User: The target is a DUF892 family protein from Pedobacter: MPKAPLSPQEILLKHFAKCLLELMEFEKQLLKLYPKLEKAAHTAELVKALNPEVADQVKHINRLKLITNSLNEKKPKGTLNQVNIPLLPIKASIKSAEQDLILISFALQIQNLKLGYYEFLHPLAAALQMETEAALLEQTITDNRNTNTWLRQIIQNIIAPSLKN

The starting design is a 69-residue minibinder: MSKEQLRKERESLKEAADEIIEFYKYMVENPGDAPKFSQFSPGETDEEIVERARRRVALLEKLKAEISA

In silico complex, binder last:
């Protein structure tokens, strides 16, 4: 047991650093996942939406590296809690509008898990007066919210109309 | 890590910083064109948006310069 309580700043920084490391591992999983989603997509606009997510995943990881490098923190003690991404219930050899709905449903869920990490980190960065890090986090939050909007628009404007035919 | 791998990683990190620098430079010149920006600072005036964007350009340029050190 620690002999003295952590200061408010130390508490904030502890949770920021832990969540940051957990997010980095989650983002690395997404980097491997999104190419598999892209390969299974049928609708051309969905292929485009999932392909920029692969490129954006590298950008998002690099922004986290910039944040990690700006922190002079050692690795947190104890076990990091990882969210396991469930297996995608699709077959890459089957391409259809129905499979695209399955892909979009899955992608939206994954995007919101990712946003959960960022939306926790952002107010901690603000409270710690870490403005550079807050700016980096804000950009990824914006990117992901835009992707979610794009995915919903693909359902509304392309996939659902094609099925009503 | 090889010299080439280290150089490639530094370039990737600089590119990530550059993209955000360019975003805030755009905000300096066009404060009314960035509705995404309002999500984090609701109620800011155009002048406040410009000043925050200028400050963030300076902070990110400093961060970028440190990547090469």
């Amino acid at each position: 047991m620690p002999k003295a309580p952590l200061s408010p700043q130390e508490i904030l920084l502890k949770h920021f650093a832990k969540c940051l490391l957990e997010l980095m591992e989650f983002e690395k999983q997404l980097l491997k996942l999104y190419p598999k989603l892209e390969k299974a997509a049928h609708t051309a606009e969905l292929v485009k939406a999932l392909n920029p997510e692969v490129a954006d995943q590298v950008k998002h990881i690099n922004r986290l590296k910039l944040i990690t490098n700006s922190l002079n923190e050692k690795k947190p003690k104890g076990t990091l809690n990882q969210v396991n991404i469930p297996l995608l219930p699709i077959k890459a050899s089957i391409k259809s509008a129905e499979q695209d709905l399955i892909l979009i449903s899955f992608a939206l869920q994954i995007q919101n898990l990712k946003l959960g990490y960022y939306e926790f980190l952002h107010p901690l960065a603000a409270a710690l007066q870490m403005e550079t890090e807050a700016a980096l986090l804000e950009q990824t939050i914006t990117d992901n919210r835009n992707t979610n909007t794009w995915l919903r628009q693909i359902i509304q404007n392309i996939i659902a109309p094609s099925l009503k035919n | 890590m090889s010299k080439e791998q280290l150089r490639k990683e530094r370039e990737s990190l600089k590119e990530a910083a550059d993209e955000i620098i360019e975003f805030y430079k755009y905000m300096v010149e066009n404060p009314g064109d960035a509705p995404k920006f309002s999500q984090f600072s609701p109620g800011e005036t155009d002048e406040e948006i410009v000043e925050r964007a200028r400050r963030r350009v300076a902070l990110l340029e400093k961060l970028k310069a440190e990547i090469s050190a």

Where do they meet?

Expert: On a helical surface of the target. Binder helix 1 faces the target's basic Lys59, Arg63 and Lys65 and hydrophobic Leu66. Helix 3 also reaches that leucine, and sets arginines against target Glu131 and Glu138. A binder loop meets target His122, Glu138, Ile141 and Arg145. All structures and binding changes here are computed by a model, not measured.

User: What does the candidate L13F+L59M do?

Expert: Predicted binding is far weaker than for the starting design, which remains the parent. In helix 1, Leu13 nestles against target Asn62, Lys65 and Leu66, while Leu59 in helix 3 lies against target Glu131. The candidate has no reliable pose. A rigid ring may fit poorly at position 13, but neither substitution is isolated.

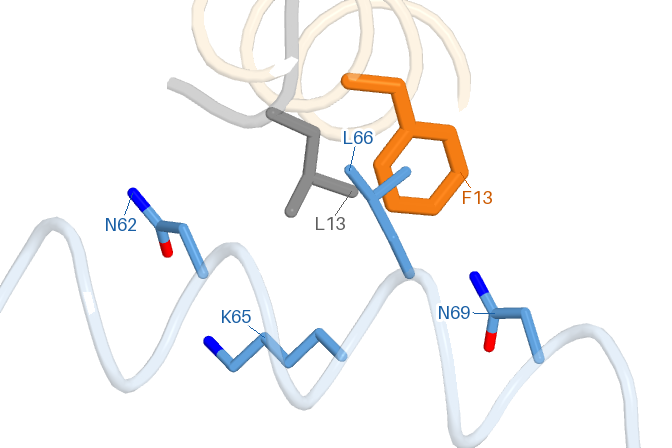
L13F beside target Asn62, Lys65, Leu66 and Asn69, with the old side chain gray, the new one orange and target residues blue. These views use one predicted model apiece and draw its polar contacts as dashes; a bond that most other predictions lack is treated as absent in the text.

User: And S12G+I67V?

Expert: It comes out ahead in the prediction and becomes the parent. Position 12 in helix 1 grazes target Asn62 either way, and Val67 in helix 3 loses most of isoleucine's contact with target Leu66. Binder Gln39 gains packing against target Thr142, but the contacts don't clearly explain the improvement.

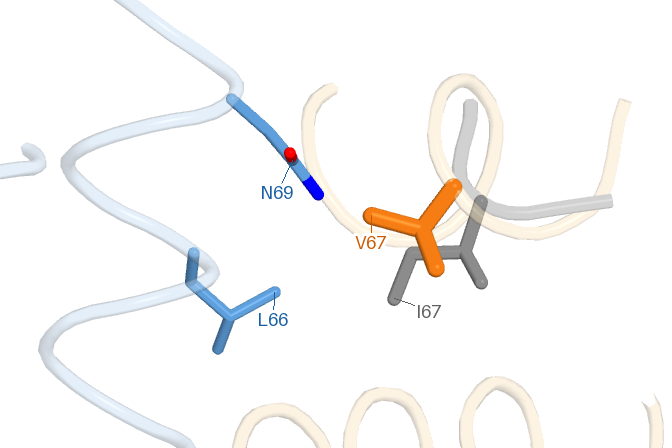
I67V near target Leu66 and Asn69.

User: What about E19T+R55I?

Expert: The calculation strongly disfavors it. In the parent, Glu19 in helix 1 forms salt bridges with target Lys59 and Arg63, and Arg55 in helix 3 forms one with target Glu131. Removing both charges and shortening both side chains may be why no dependable pose emerges.

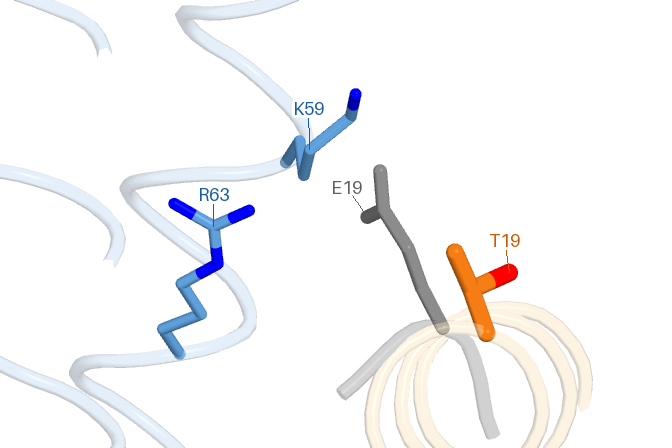
E19T laid onto the parent's pose, with target Lys59 and Arg63.

User: How does L13Q+R56K fare?

Expert: It is expected to be a much weaker binder, and its placement is uncertain. Glutamine puts a polar group where leucine meets target Leu66. Lysine keeps the charge of Arg56 in helix 3, but may not bridge target Glu131 and Glu138 as arginine's broad tip does.

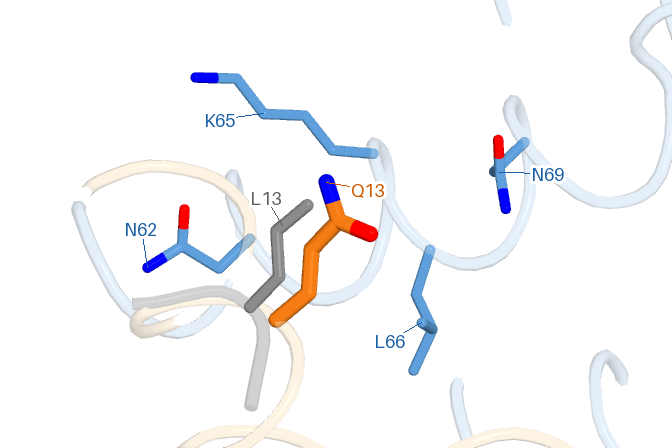
L13Q with target Asn62, Lys65, Leu66 and Asn69.

User: And R55Y+R56K?

Expert: This falls far behind in the prediction, without a convincing pose. Both parent arginines pair with target Glu131, so neutralizing one and reshaping the other plausibly loosens the hold on this acidic patch.

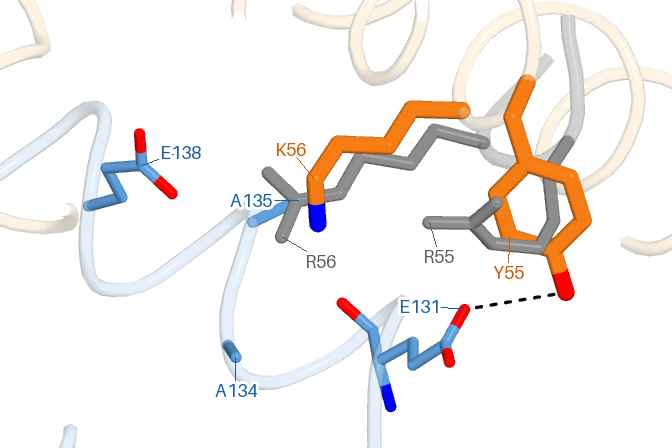
R55Y+R56K with target Glu131, Ala134, Ala135 and Glu138.

User: What happens with E19D+L63F?

Expert: Predicted binding is much weaker. Asp19 keeps the salt bridges, and Phe63 in helix 3 keeps leucine's contacts with target Leu66 and Thr132 while adding Ser70. However, binder Tyr24 loses its packing against target Ala135, as does binder Gln39 against target Thr142 and Arg145. New backbone hydrogen bonds from helix 1 also hint that the binder sits differently.

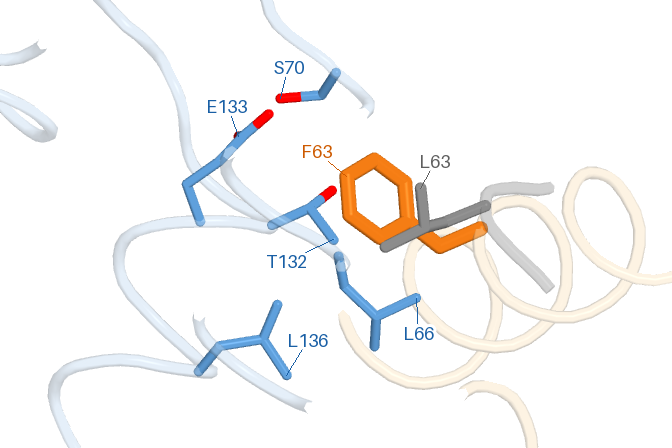
L63F among target Leu66, Ser70, Thr132, Glu133 and Leu136.

User: What about A16V+F40T?

Expert: It is heavily disfavored by the calculation, which cannot place it reliably. Ala16 in helix 1 sits against target Asn62, where valine may crowd. The loop's Phe40 covers target His122, Glu138 and Ile141, a surface threonine is probably too small to span.

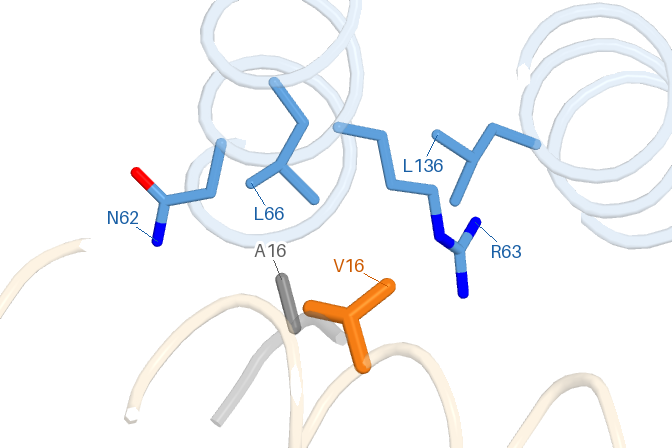
A16V with target Asn62, Arg63, Leu66 and Leu136.

User: And G12L+L63K?

Expert: A much weaker binder is expected. Leu12 gains packing against target Asn62, but Lys63 gives up target Leu66 and only brushes Thr132. Binder Glu9 also loses its salt bridge to target Lys65, and binder Leu13 loses some packing, though new contacts form elsewhere. A charge probably suits the hydrophobic patch poorly.

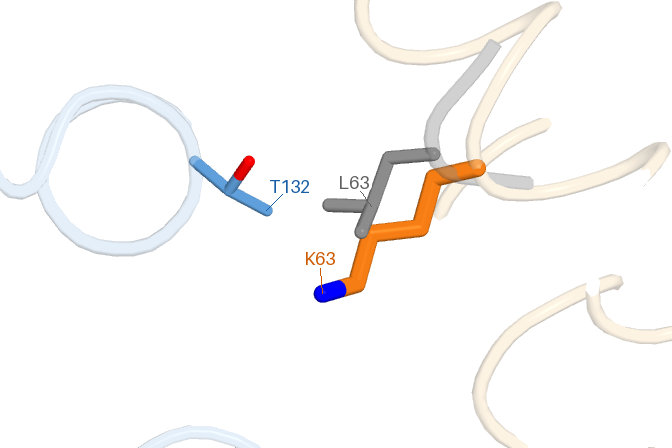
L63K near target Thr132, with the parent laid onto the candidate's pose.

User: How does F23M+F40N do?

Expert: It comes out far behind in the prediction. Met23 in helix 1 rests against target Gln139, which phenylalanine only grazes, but Asn40 makes no lasting target contact. Losing the loop's aromatic packing is the likelier cause.

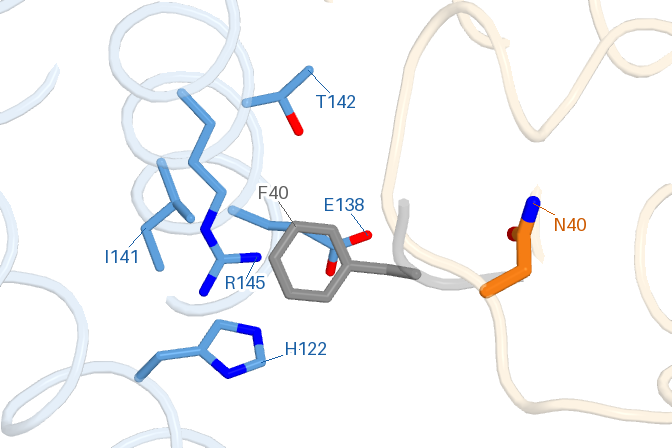
F40N with target His122, Glu138, Ile141, Thr142 and Arg145.

User: What does E19Q+S38N do?

Expert: Predicted binding is about the same, so the parent stays. Gln19 replaces the salt bridges to target Lys59 and Arg63 with hydrogen bonds, suggesting that a polar side chain of equal length can stand in for the charge. Loop position 38 has no steady contact either way.

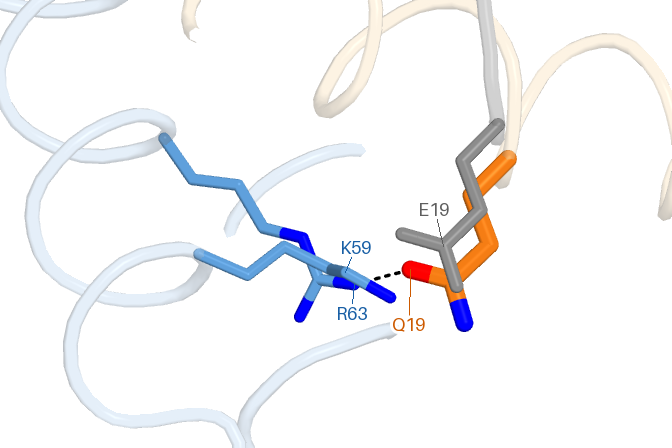
E19Q facing target Lys59 and Arg63.

User: And Q39W+L59N?

Expert: The calculation disfavors it by a wide margin. The loop's Gln39 lies against target Thr142 and Arg145 and hydrogen-bonds to the latter, whereas tryptophan merely skims that arginine. Asn59 loses most of leucine's packing against target Glu131. Either loss could matter.

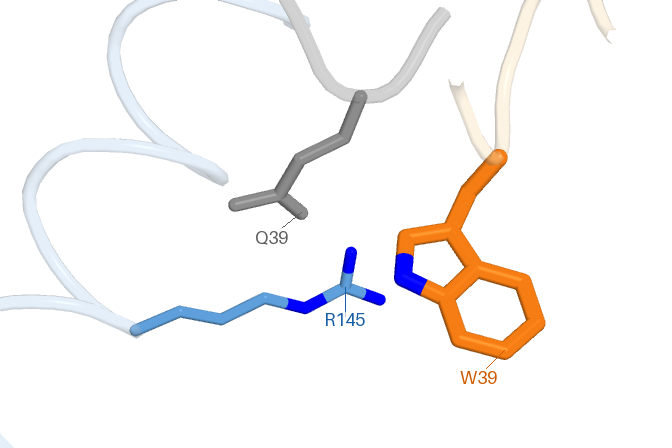
Q39W near target Arg145, with the parent laid onto the candidate's pose.

User: What about E19L+F40W?

Expert: Binding is predicted to be far weaker, with no trustworthy pose. Leucine's side chain cannot make polar bonds to target Lys59 and Arg63, and tryptophan may be too large for phenylalanine's place beside target His122 and Ile141.

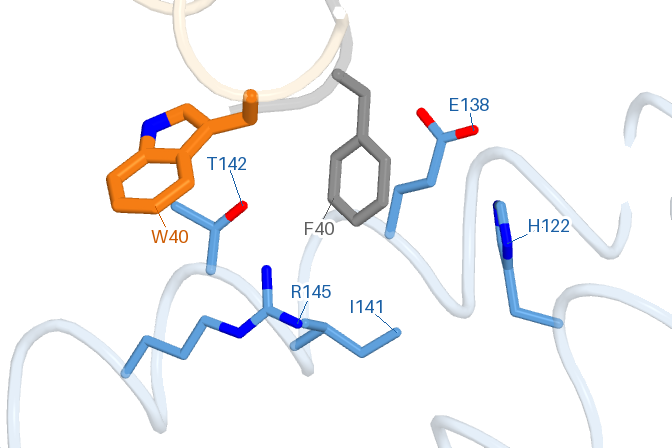
F40W laid onto the parent's pose, with target His122, Glu138, Ile141, Thr142 and Arg145.

User: How does F23S+E44L compare?

Expert: It comes out about level in the prediction and is not carried forward. Serine, like phenylalanine, only grazes target Gln139, and loop position 44 has no stable contact before or after. Both positions appear peripheral in this parent.

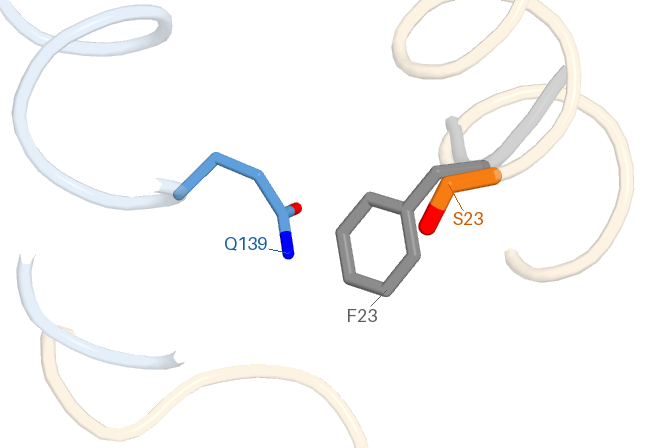
F23S beside target Gln139.

User: And Y24L+R55Y?

Expert: This is expected to bind much more weakly. Leu24 in helix 1 loses tyrosine's contact with target Ala135. Tyr55 still lies against target Glu131 but cannot form arginine's salt bridge, and binder Arg56 stops packing there. The two substitutions' effects cannot be separated.

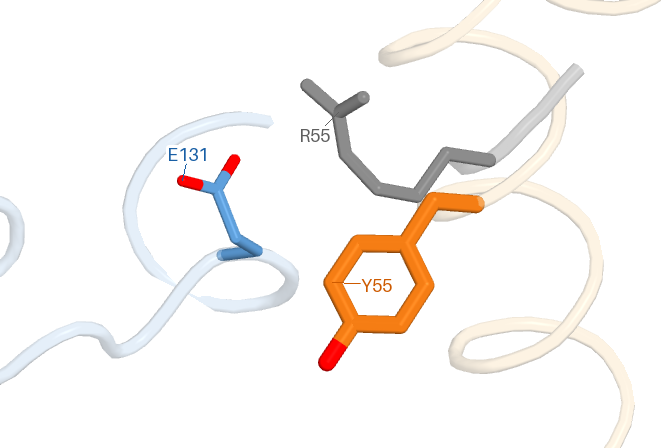
R55Y beside target Glu131.

User: What happens with L13Y+L59V?

Expert: The prediction puts it far behind. Tyr13 touches the same target residues as leucine, while Val59 shifts from target Glu131 to Thr132. Binder Ala16 and Leu60 lose packing, and binder Glu19 comes near the like-charged target Asp143. The changed sizes may displace the helices.

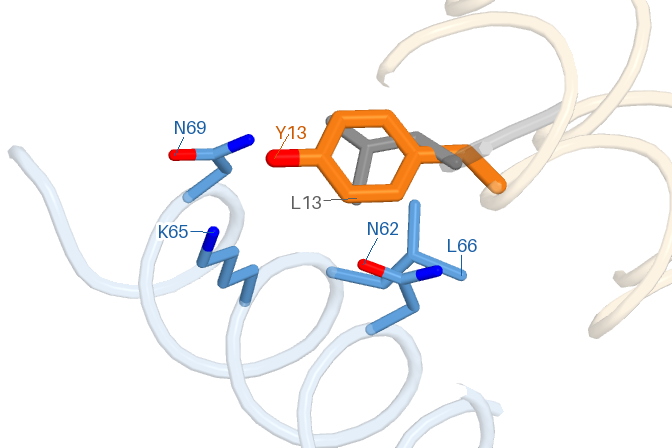
L13Y with target Asn62, Lys65, Leu66 and Asn69.

User: What about F23Y+Y24N?

Expert: Predicted binding is far weaker. Position 23 still only brushes target Gln139, while Asn24 loses the contact with target Ala135. Since position 23 accepts serine in another candidate, losing the Tyr24 ring is the more probable cause.

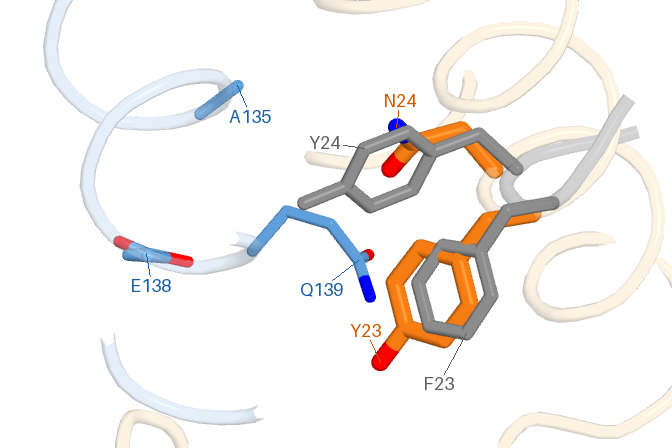
F23Y+Y24N with target Ala135, Glu138 and Gln139.

User: And I20V+S41Y?

Expert: It is favored by the calculation and becomes the parent. Val20 in helix 1 keeps isoleucine's contacts with target Arg63 and Gln139 but loses Leu136. In the loop, where Ser41 has no steady contact, tyrosine lies against target Glu138 and hydrogen-bonds to it. Binder Gly12 and Gln39 gain hydrogen bonds to target Asn62 and Thr142 respectively, and binder Phe23 settles against target Gln139. The tyrosine plausibly helps, though its effect is not isolated.

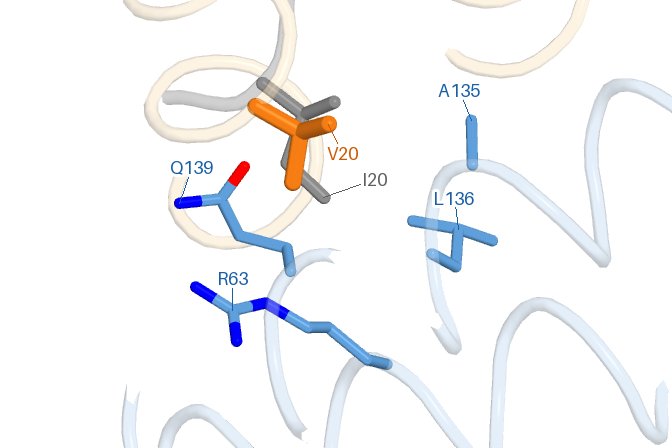
I20V with target Arg63, Ala135, Leu136 and Gln139.

User: How does E19Q+E66K fare?

Expert: Predicted binding is essentially unchanged, and the parent stays. Gln19 trades its salt bridges and its packing against target Lys59 for a hydrogen bond to target Arg63, again suggesting that the charge is dispensable. Position 66 in helix 3 makes no lasting contact with either side chain.

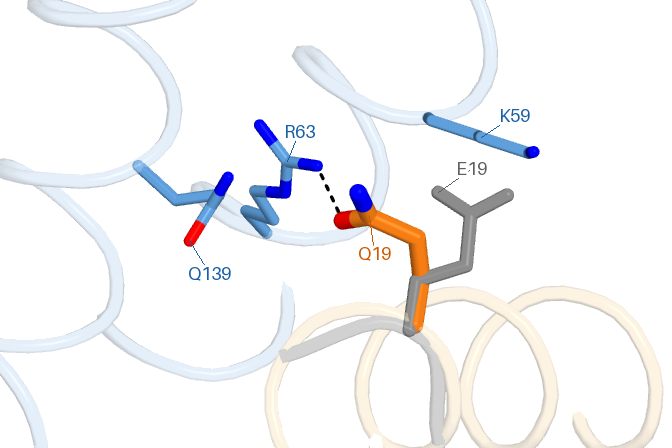
E19Q with target Lys59, Arg63 and Gln139.

User: Which design is best overall?

Expert: The one carrying S12G+I20V+S41Y+I67V, which is predicted to bind more strongly than the start and has a confidently modelled interface: MSKEQLRKEREGLKEAADEVIEFYKYMVENPGDAPKFSQFYPGETDEEIVERARRRVALLEKLKAEVSA

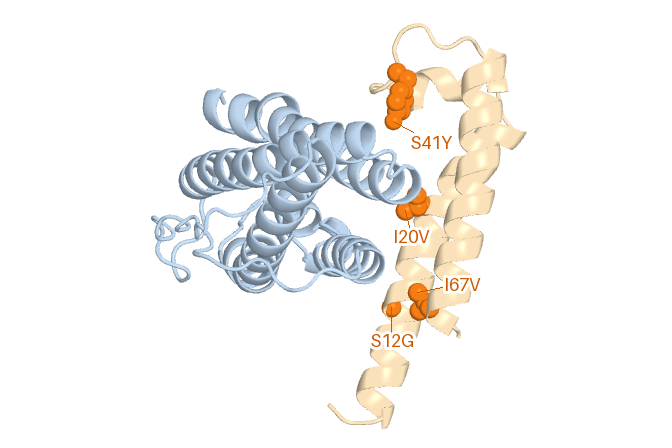
The final complex, with the target pale blue, the binder pale orange and side chains that differ from the start as orange spheres.

User: What does this target want from a binder?

Expert: The substitutions come in pairs, so preferences at single positions are inferences. In binder helix 1, the predictions favor leucine at 13, small residues at 12 and 16, valine at 20 and tyrosine at 24. Position 19 takes glutamate or glutamine to reach the target's basic patch.

In the loop, they favor Gln39 for hydrogen bonding, Phe40 for aromatic packing and Tyr41 against target Glu138. In helix 3, they favor Arg55 and Arg56 facing the target's glutamates, with leucines at 59 and 63 for packing and valine at 67. Binder positions 23, 38, 44 and 66 appear more permissive.

The calculation disfavors candidates that replace those arginines, remove the rings at 24 or 40, put tryptophan at 39 or 40, or swap the interface leucines for aromatic or polar residues.